Student: The target is the flagellar protein FlbD from Eubacteriales: MIFLTKLDGKEFLLNELMIESVTETPDTVITLSNGHTYIVRESMKELQNKILEYNRRRRRFGRKAAADGQEPLT

The starting nanobody, numbered sequentially along its chain, is: DVQLVESGGGLVQAGGSLRVSCAASGRTSSTYQMGWFRQAPGKEREFVAAIGLIMEMTYYADSVKGRFTISRDSAKNTVYLQMNSLKPEDTAVYYCAAAKKFYFRSALRPGNYDYWGQGTQVTVSS

Modelled complex:
């Protein structure tokens, strides 16, 4: 789960595993696998950094997870 | 509006290495993902590897993991595929593709790519 910010400034929590696609034209538009979309203040690069930091944090806390699906999206 | 040109294909012995390149030109600012597909004669086009152009995430087909490495040079709008430990089964035309979106979990789907190159032949002799 990562915190993102809607255009009106309200924060919300998103399950990054549900993200299907992202564009930036110029706003960042996140499309989920269920078809829902969010327009967020974060750039694509900021979004990437949040996803990577969440995955890194999960690896530090979840030491048993080193052999499962903890690898970054590749 | 986006043109893709592959280069670097050729003939190489099994166990050898080859690097193919894909240069992107035109309206590249709206392109967020590039990938490599390959097609052998009589077979369907198959996914090889993909890379995000802003989101720096990489994807590989299981058949090439550990042997192939996808990379990019943002200054030249160029994506590379370094192919090591080549096998005769890797013989194919290699196609570069580019997408207007970044796809987290469906980078392997050819239908998600909006632009395609003409291909470069890679032949691996036994």
């Amino acid at each position: 789960m990562i915190f993102l910010t809607k255009l009106d400034g309200k924060e919300f929590l998103l399950n990054e595993l549900m993200i299907e696609s992202v564009t930036e034209t110029p706003d960042t538009v996140i499309t989920l696998s269920n078809g829902h979309t969010y327009i967020v203040r974060e750039s694509m690069k900021e979004l990437q950094n949040k996803i990577l930091e969440y995955n890194r944090r999960r690896r530090r806390f979840g030491r048993k997870a080193a052999a499962d699906g903890q690898e970054p999206l590749t | 509006d986006v043109q893709l040109v592959e280069s670097g294909g050729g003939l190489v012995q099994a166990g050898g290495s080859l690097r193919v390149s894909c240069a992107a030109s035109g309206r590249t600012s709206s392109t967020y993902q590039m990938g490599w597909f390959r097609q052998a004669p009589g077979k369907e086009r198959e996914f090889v590897a993909a890379i995000g152009l802003i989101m720096e995430m990489t994807y590989y087909a299981d058949s090439v993991k550990g042997r192939f490495t996808i990379s990019r040079d943002s200054a030249k709008n160029t994506v590379y595929l370094q192919m090591n430990s080549l096998k005769p089964e890797d013989t194919a035309v290699y196609y570069c593709a580019a997408a207007k979106k970044f796809y987290f979990r469906s980078a392997l789907r050819p239908g998600n790519y909006d632009y395609w190159g003409q291909g470069t032949q890679v032949t691996v002799s036994s």

Tutor: Every structure and outcome here is a computer prediction, with nothing measured in a lab.

Student: The first trial is Y59->H, in the binder's CDR2. What happens?

Tutor: Predicted binding is unchanged. Y59 rests against L73 in the target's tail, while histidine finds no lasting partner. The binder's Y32 picks up the target's T23 and T25, which may compensate. The starting design remains our template, the best so far, on which each new swap is made.

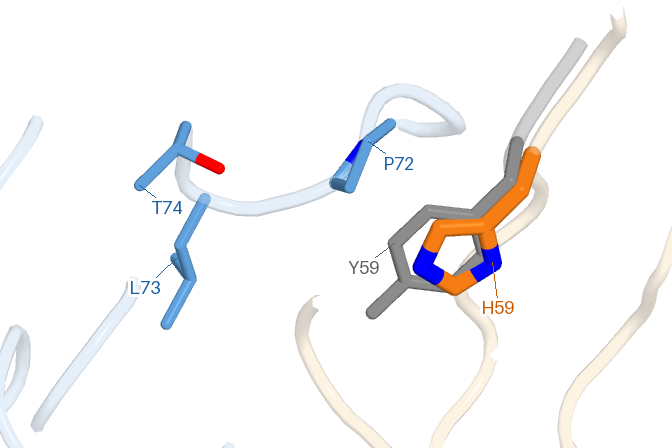
Y59->H near the target's P72, L73 and T74, with the old side chain gray, the new one orange and target residues blue. Only one of the repeated predictions is pictured each time, with dashes for its possible hydrogen bonds; some don't hold up in repeat predictions, and the text doesn't count them.

Student: What about Y59->K?

Tutor: Again, predicted affinity is about the same. Lysine also lets go of the target's L73, and there are small gains and losses elsewhere. The L73 contact seems dispensable in this template, which we keep.

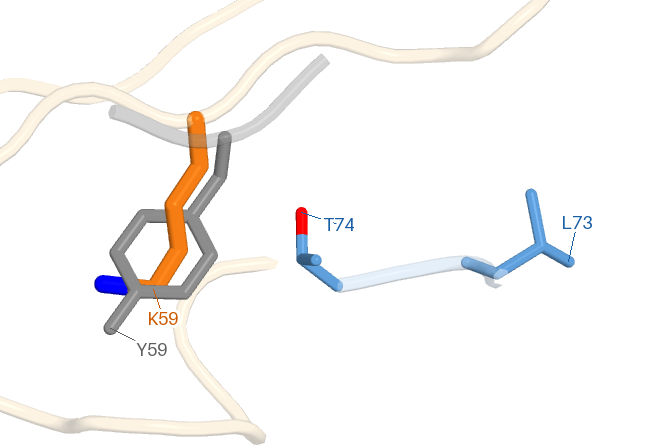
Y59->K near the target's L73 and T74.

Student: Moving to CDR3, how does F102->L fare?

Tutor: Predicted binding is reduced. F102 makes a backbone-to-backbone hydrogen bond with V22 in a target strand, and the variant has no reliable placement on the target. Leucine has the same backbone groups, so that bond alone doesn't explain the loss. Side-chain shape may matter.

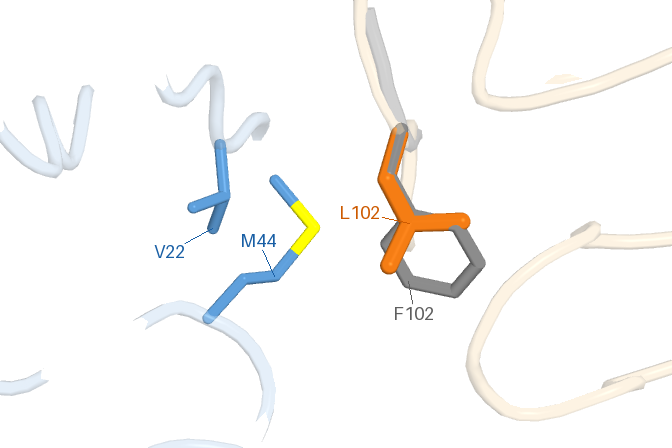
F102->L beside the target's V22 and M44.

Student: And R105->Q, in the same loop?

Tutor: It scores level with the template. R105 lies against the target's L17 and hydrogen-bonds to its backbone. Glutamine keeps neither contact, and the binder's S106 loses its bond to the target's E20. These contacts apparently contribute little here, but with nothing gained, arginine stays.

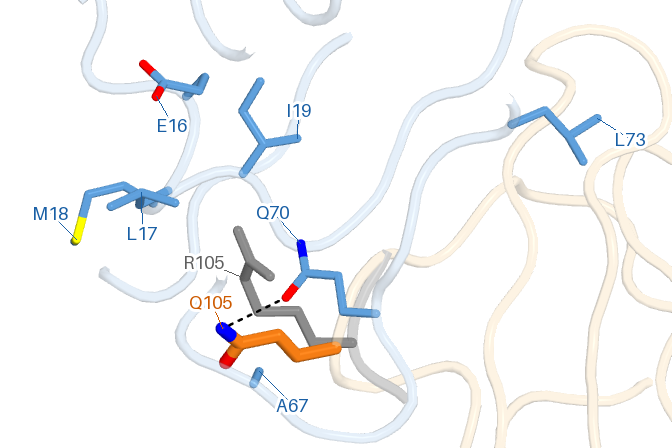
R105->Q with nearby target residues including E16, L17, M18 and I19.

Student: What does the pair E56->Y + Y103->D do?

Tutor: The modelled interface deteriorates sharply. In the template, the backbone of E56 bonds to Q48 on a target helix, and Y103 covers the target's S21. The variant's position is too uncertain to read contacts from. Aspartate could be repelled by the target's nearby E20, but either swap might be responsible.

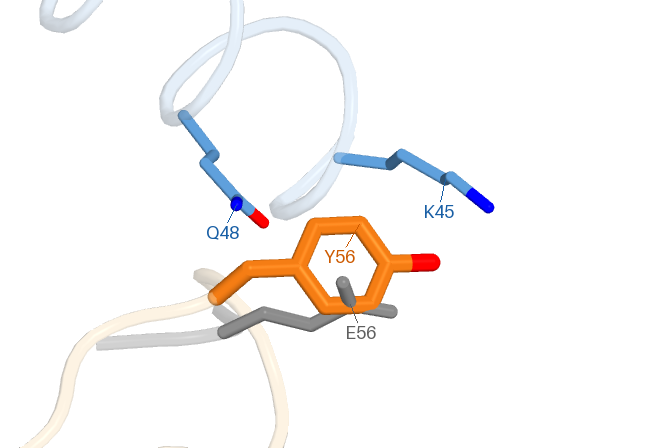
E56->Y near the target's K45 and Q48, with the variant laid onto the earlier design's pose.

Student: How about Y32->L + M55->I?

Tutor: Predicted affinity is lower, and no dependable arrangement emerges. Y32, in CDR1, touches the target's E24 and M44 and bonds to the E24 backbone. M55, in CDR2, lies along the target's helix at M44, L47 and Q48. Leucine cannot make tyrosine's hydrogen bond, and isoleucine is shorter and stiffer than methionine, but this trial cannot separate the two effects.

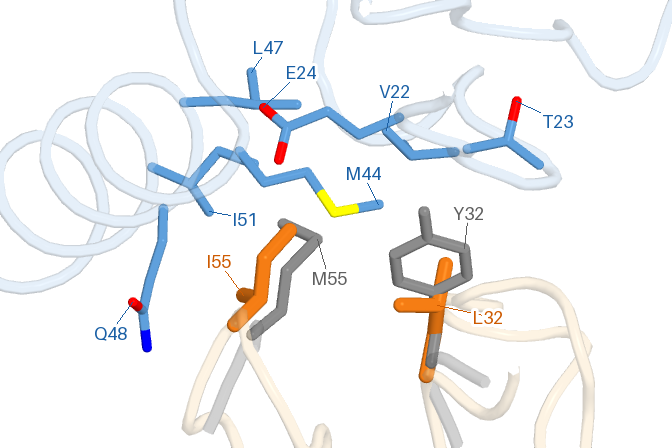
Y32->L + M55->I among target residues including E24, M44, L47 and Q48.

Student: What comes of S106->D in CDR3?

Tutor: It is expected to reduce affinity. Serine hydrogen-bonds to the target's E20, whereas the aspartate variant cannot be placed with certainty. Replacing a hydrogen-bond donor with a negative charge beside a glutamate probably creates repulsion.

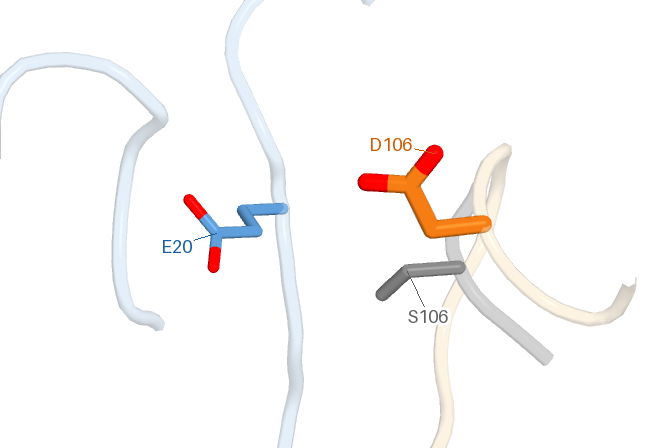
S106->D beside the target's E20.

Student: And E56->D + S106->T?

Tutor: That scores below the template. The binder shifts: D56 loses the bond to the target's Q48 and only grazes T74, while T106 just brushes E20. The binder's M55 slides from the target's M44 and L47 to K45 and N49, and F104 loses its backbone bond to E20. Both swaps look conservative, yet together they disturb the helix and strand contacts.

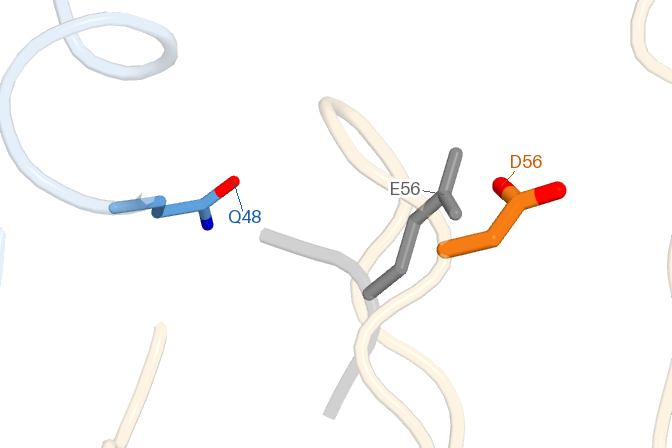
E56->D near the target's Q48.

Student: What if the only swap is Y103->L?

Tutor: Predicted affinity is far lower. Y103 sat against the target's S21, and with leucine the model cannot settle on a binding position. Both replacements tried here remove the aromatic ring, so I infer that its broad face covers the strand or supports the shape of CDR3.

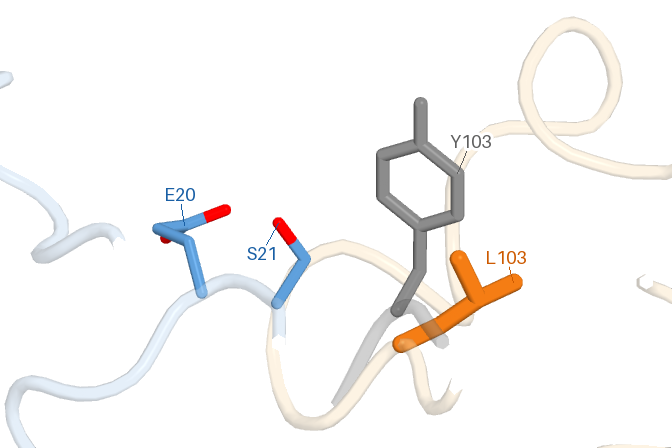
Y103->L next to the target's E20 and S21.

Student: How does F102->I compare?

Tutor: Predicted binding is unchanged, so phenylalanine stays. Isoleucine keeps the backbone bond to the target's V22 and adds contact with M44. The binder's K100 gains a bond to the target's T23, while E56 loses its bond to Q48. Isoleucine's branching near the backbone suits strand conformations, which may be why it is tolerated here when leucine is not.

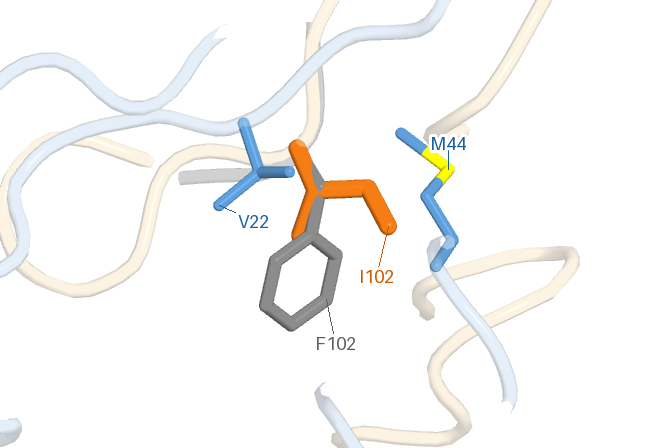
F102->I beside the target's V22 and M44.

Student: Back in CDR2, what does M57->F do?

Tutor: The modelled interface improves. Methionine only skimmed the target's Q48 and I51. Phenylalanine presses against both and reaches L52 and P72 as well, although the binder's F104 loses contact with V22. A broad, rigid ring plausibly fills this largely hydrophobic patch between helix and tail more fully. This variant becomes the template.

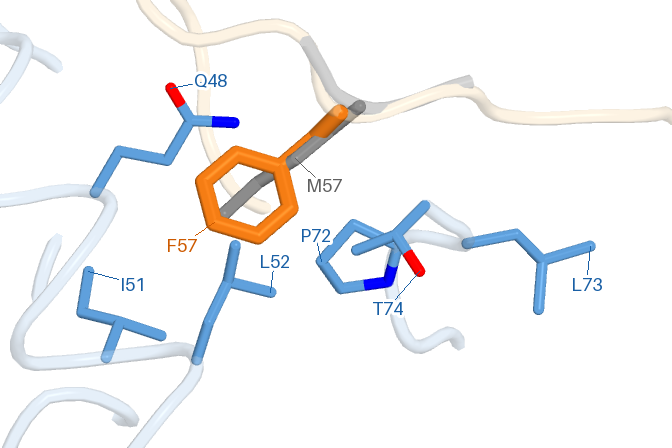
M57->F among target residues including Q48, I51, L52 and P72.

Student: On that template, what about Y32->W + I54->E?

Tutor: Predicted binding is greatly reduced, with no trustworthy placement. Both original residues touch the target's M44, and Y32 also contacts T23 and the E24 backbone. Tryptophan may crowd the site, or glutamate may put a charge against hydrophobic M44 and near acidic E24. We cannot tell which matters more.

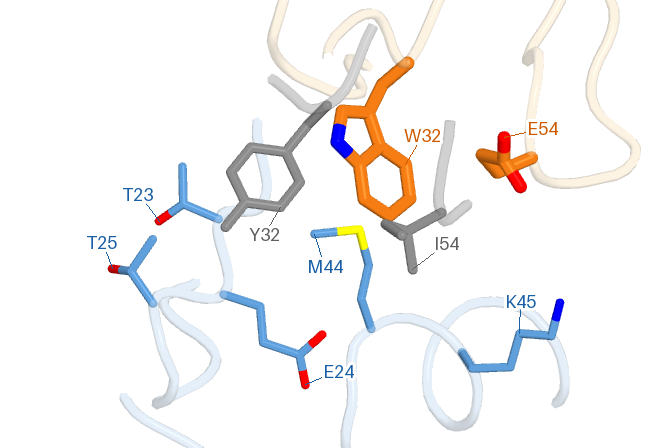
Y32->W + I54->E near target residues including T23, E24 and M44.

Student: What happens with F57->D?

Tutor: It scores far below the template. Of the ring's partners on the target, aspartate keeps P72 but loses Q48, I51 and L52. The binder moves, pulling its M55 off the target's V22, M44 and L47. A small charged group seems poorly suited to this hydrophobic patch.

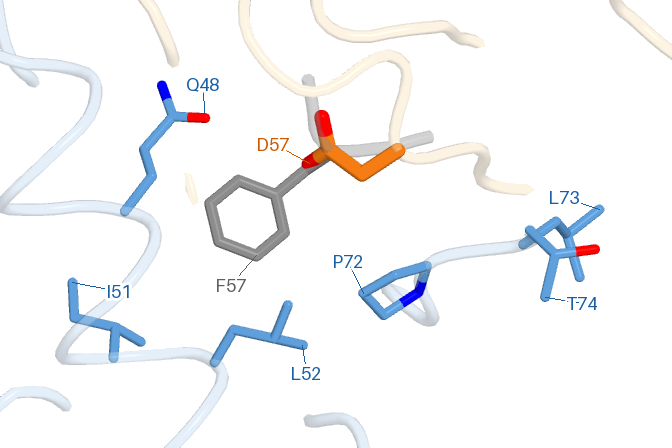
F57->D among target residues including Q48, I51, L52 and P72.

Student: And I54->L, also in CDR2?

Tutor: Predicted affinity is much lower. Leucine touches the target's M44 just as isoleucine does, so the contacts don't explain the drop. Isoleucine's particular branching may matter to the fit or the loop's shape.

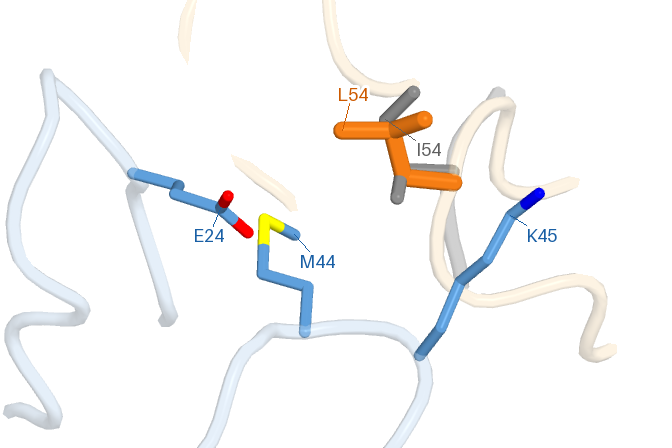
I54->L near the target's E24, M44 and K45.

Student: What does Y32->L + E56->T give?

Tutor: Predicted binding is improved, and both swaps enter the template. L32 keeps the target's M44 but gives up T23 and the bond to E24. E56 had been forming a salt bridge with the target's K45, while T56 instead bonds to Q48 through both backbone and side chain. That anchoring may outweigh the losses, though neither swap is tested alone. Since L32 is acceptable here, M55->I becomes the likelier cause of the drop when those two were paired, albeit on a different template.

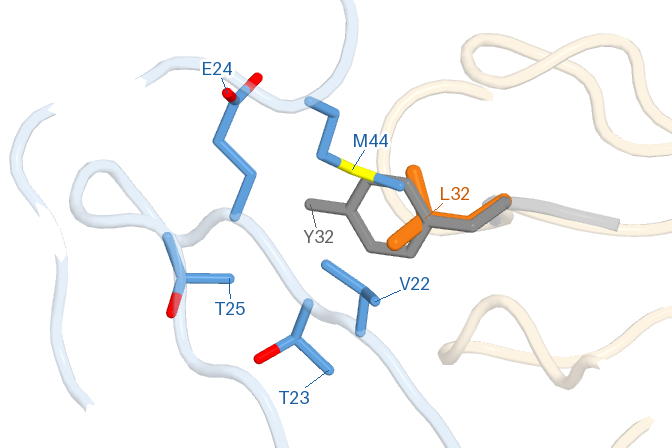
Y32->L near target residues including T23, E24 and M44.

Student: How does M55->V + F104->K fare?

Tutor: The modelled interface deteriorates severely, leaving no credible arrangement. M55 spans the target's V22, M44, L47 and Q48. F104 lies against I19, I51 and E71 and bonds backbone to backbone with E20. Valine shortens one hydrophobic anchor and lysine puts a charge in the other, so either could be costly.

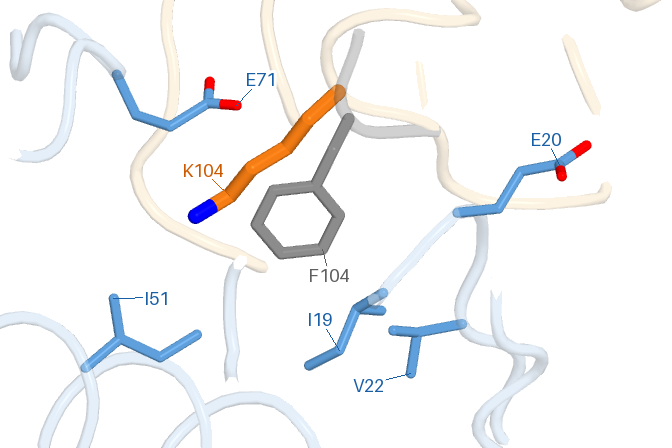
F104->K near target residues including I19, E20 and I51, with the variant laid onto the earlier design's pose.

Student: What about L32->I + F57->Y?

Tutor: This is expected to reduce affinity greatly, and the binding position becomes uncertain. L32 was touching the target's M44, and F57 its Q48, I51 and L52. Altered branching could spoil the first fit, or an added hydroxyl could be buried without a partner in the second. The pair leaves that open.

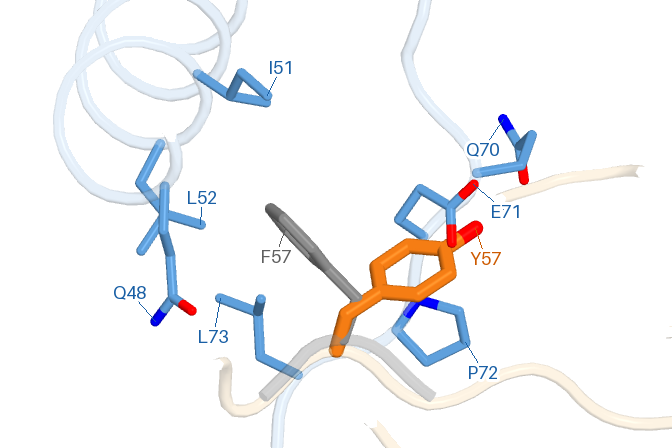
F57->Y near target residues including Q48, I51 and L52, with the variant laid onto the earlier design's pose.

Student: And F104->Y in CDR3?

Tutor: Predicted affinity is higher, so this becomes the template. Tyrosine keeps the target's I19 and I51 and the backbone bond to E20, while trading E71 for E16 and P72. Elsewhere, the binder's F57 gains contact with P72, T58 bonds to the L73 backbone, and F102 meets V22. The hydroxyl has no identified hydrogen bond, so the benefit may come from extending the ring's reach and settling the target's tail.

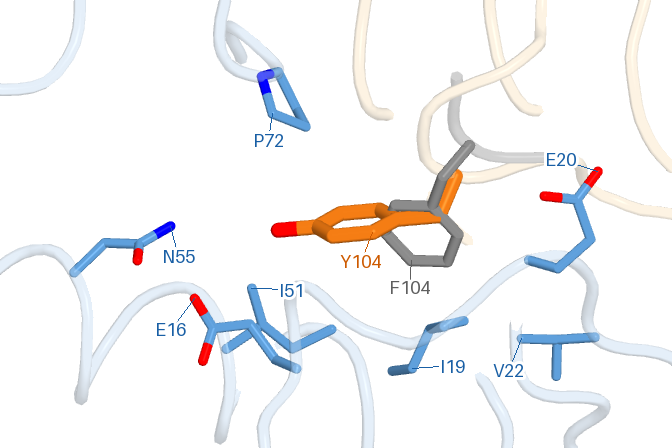
F104->Y among target residues including E16, I19, I51 and P72.

Student: What happens with Y59->K + F102->I?

Tutor: Predicted binding is strongly reduced, with no reliable placement, so the template stays. Each swap was neutral alone in the starting design. Now, however, Y59 rests on the target's P72, and F102 lies against V22 and M44 besides making its backbone bond. The rings may matter more in this setting, or the two losses may compound.

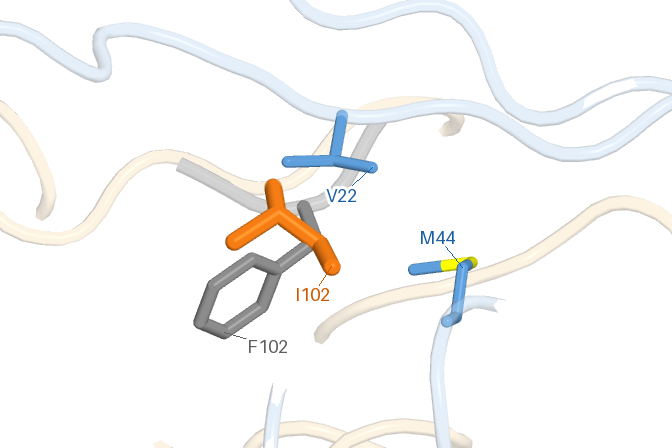
F102->I beside the target's V22 and M44, with the variant laid onto the earlier design's pose.

Student: Which design is best overall?

Tutor: The one carrying Y32->L + E56->T + M57->F + F104->Y. It scores far above the start, and its interface is predicted with confidence. Its sequence is: DVQLVESGGGLVQAGGSLRVSCAASGRTSSTLQMGWFRQAPGKEREFVAAIGLIMTFTYYADSVKGRFTISRDSAKNTVYLQMNSLKPEDTAVYYCAAAKKFYYRSALRPGNYDYWGQGTQVTVSS

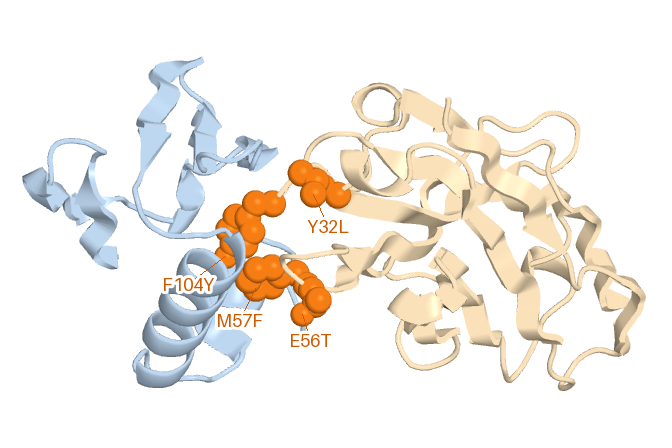
The whole final complex, with the target pale blue, the binder pale orange and side chains that differ from the start shown as orange spheres.

Student: So what does this target want from a binder?

Tutor: The predictions favor hydrophobic cover for the target's helix from M44 to L52, together with backbone pairing along its strand at E20 and V22.

On the helix side, they favor isoleucine at binder position 54, methionine at 55 and phenylalanine at 57, which also reaches the target's tail. Leucine at 32, against M44, and threonine at 56, bonded to Q48, are supported as a pair.

On the strand side, they favor aromatic rings at binder positions 102 to 104, with tyrosine at 104 reaching across I19, I51 and P72, and a small serine at 106 facing E20. Positions 59 and 105 look tolerant in the starting design, but keeping tyrosine at 59 is the safer choice later.

They argue against a negative charge at 57 or 106 and against leucine at 54, 102 or 103. Shortening 55 and putting a charge at 54, 103 or 104 are suspect too, though tested only in pairs. Even similar side chains can differ greatly in predicted binding, and swaps that are neutral alone need checking again when combined on a new template.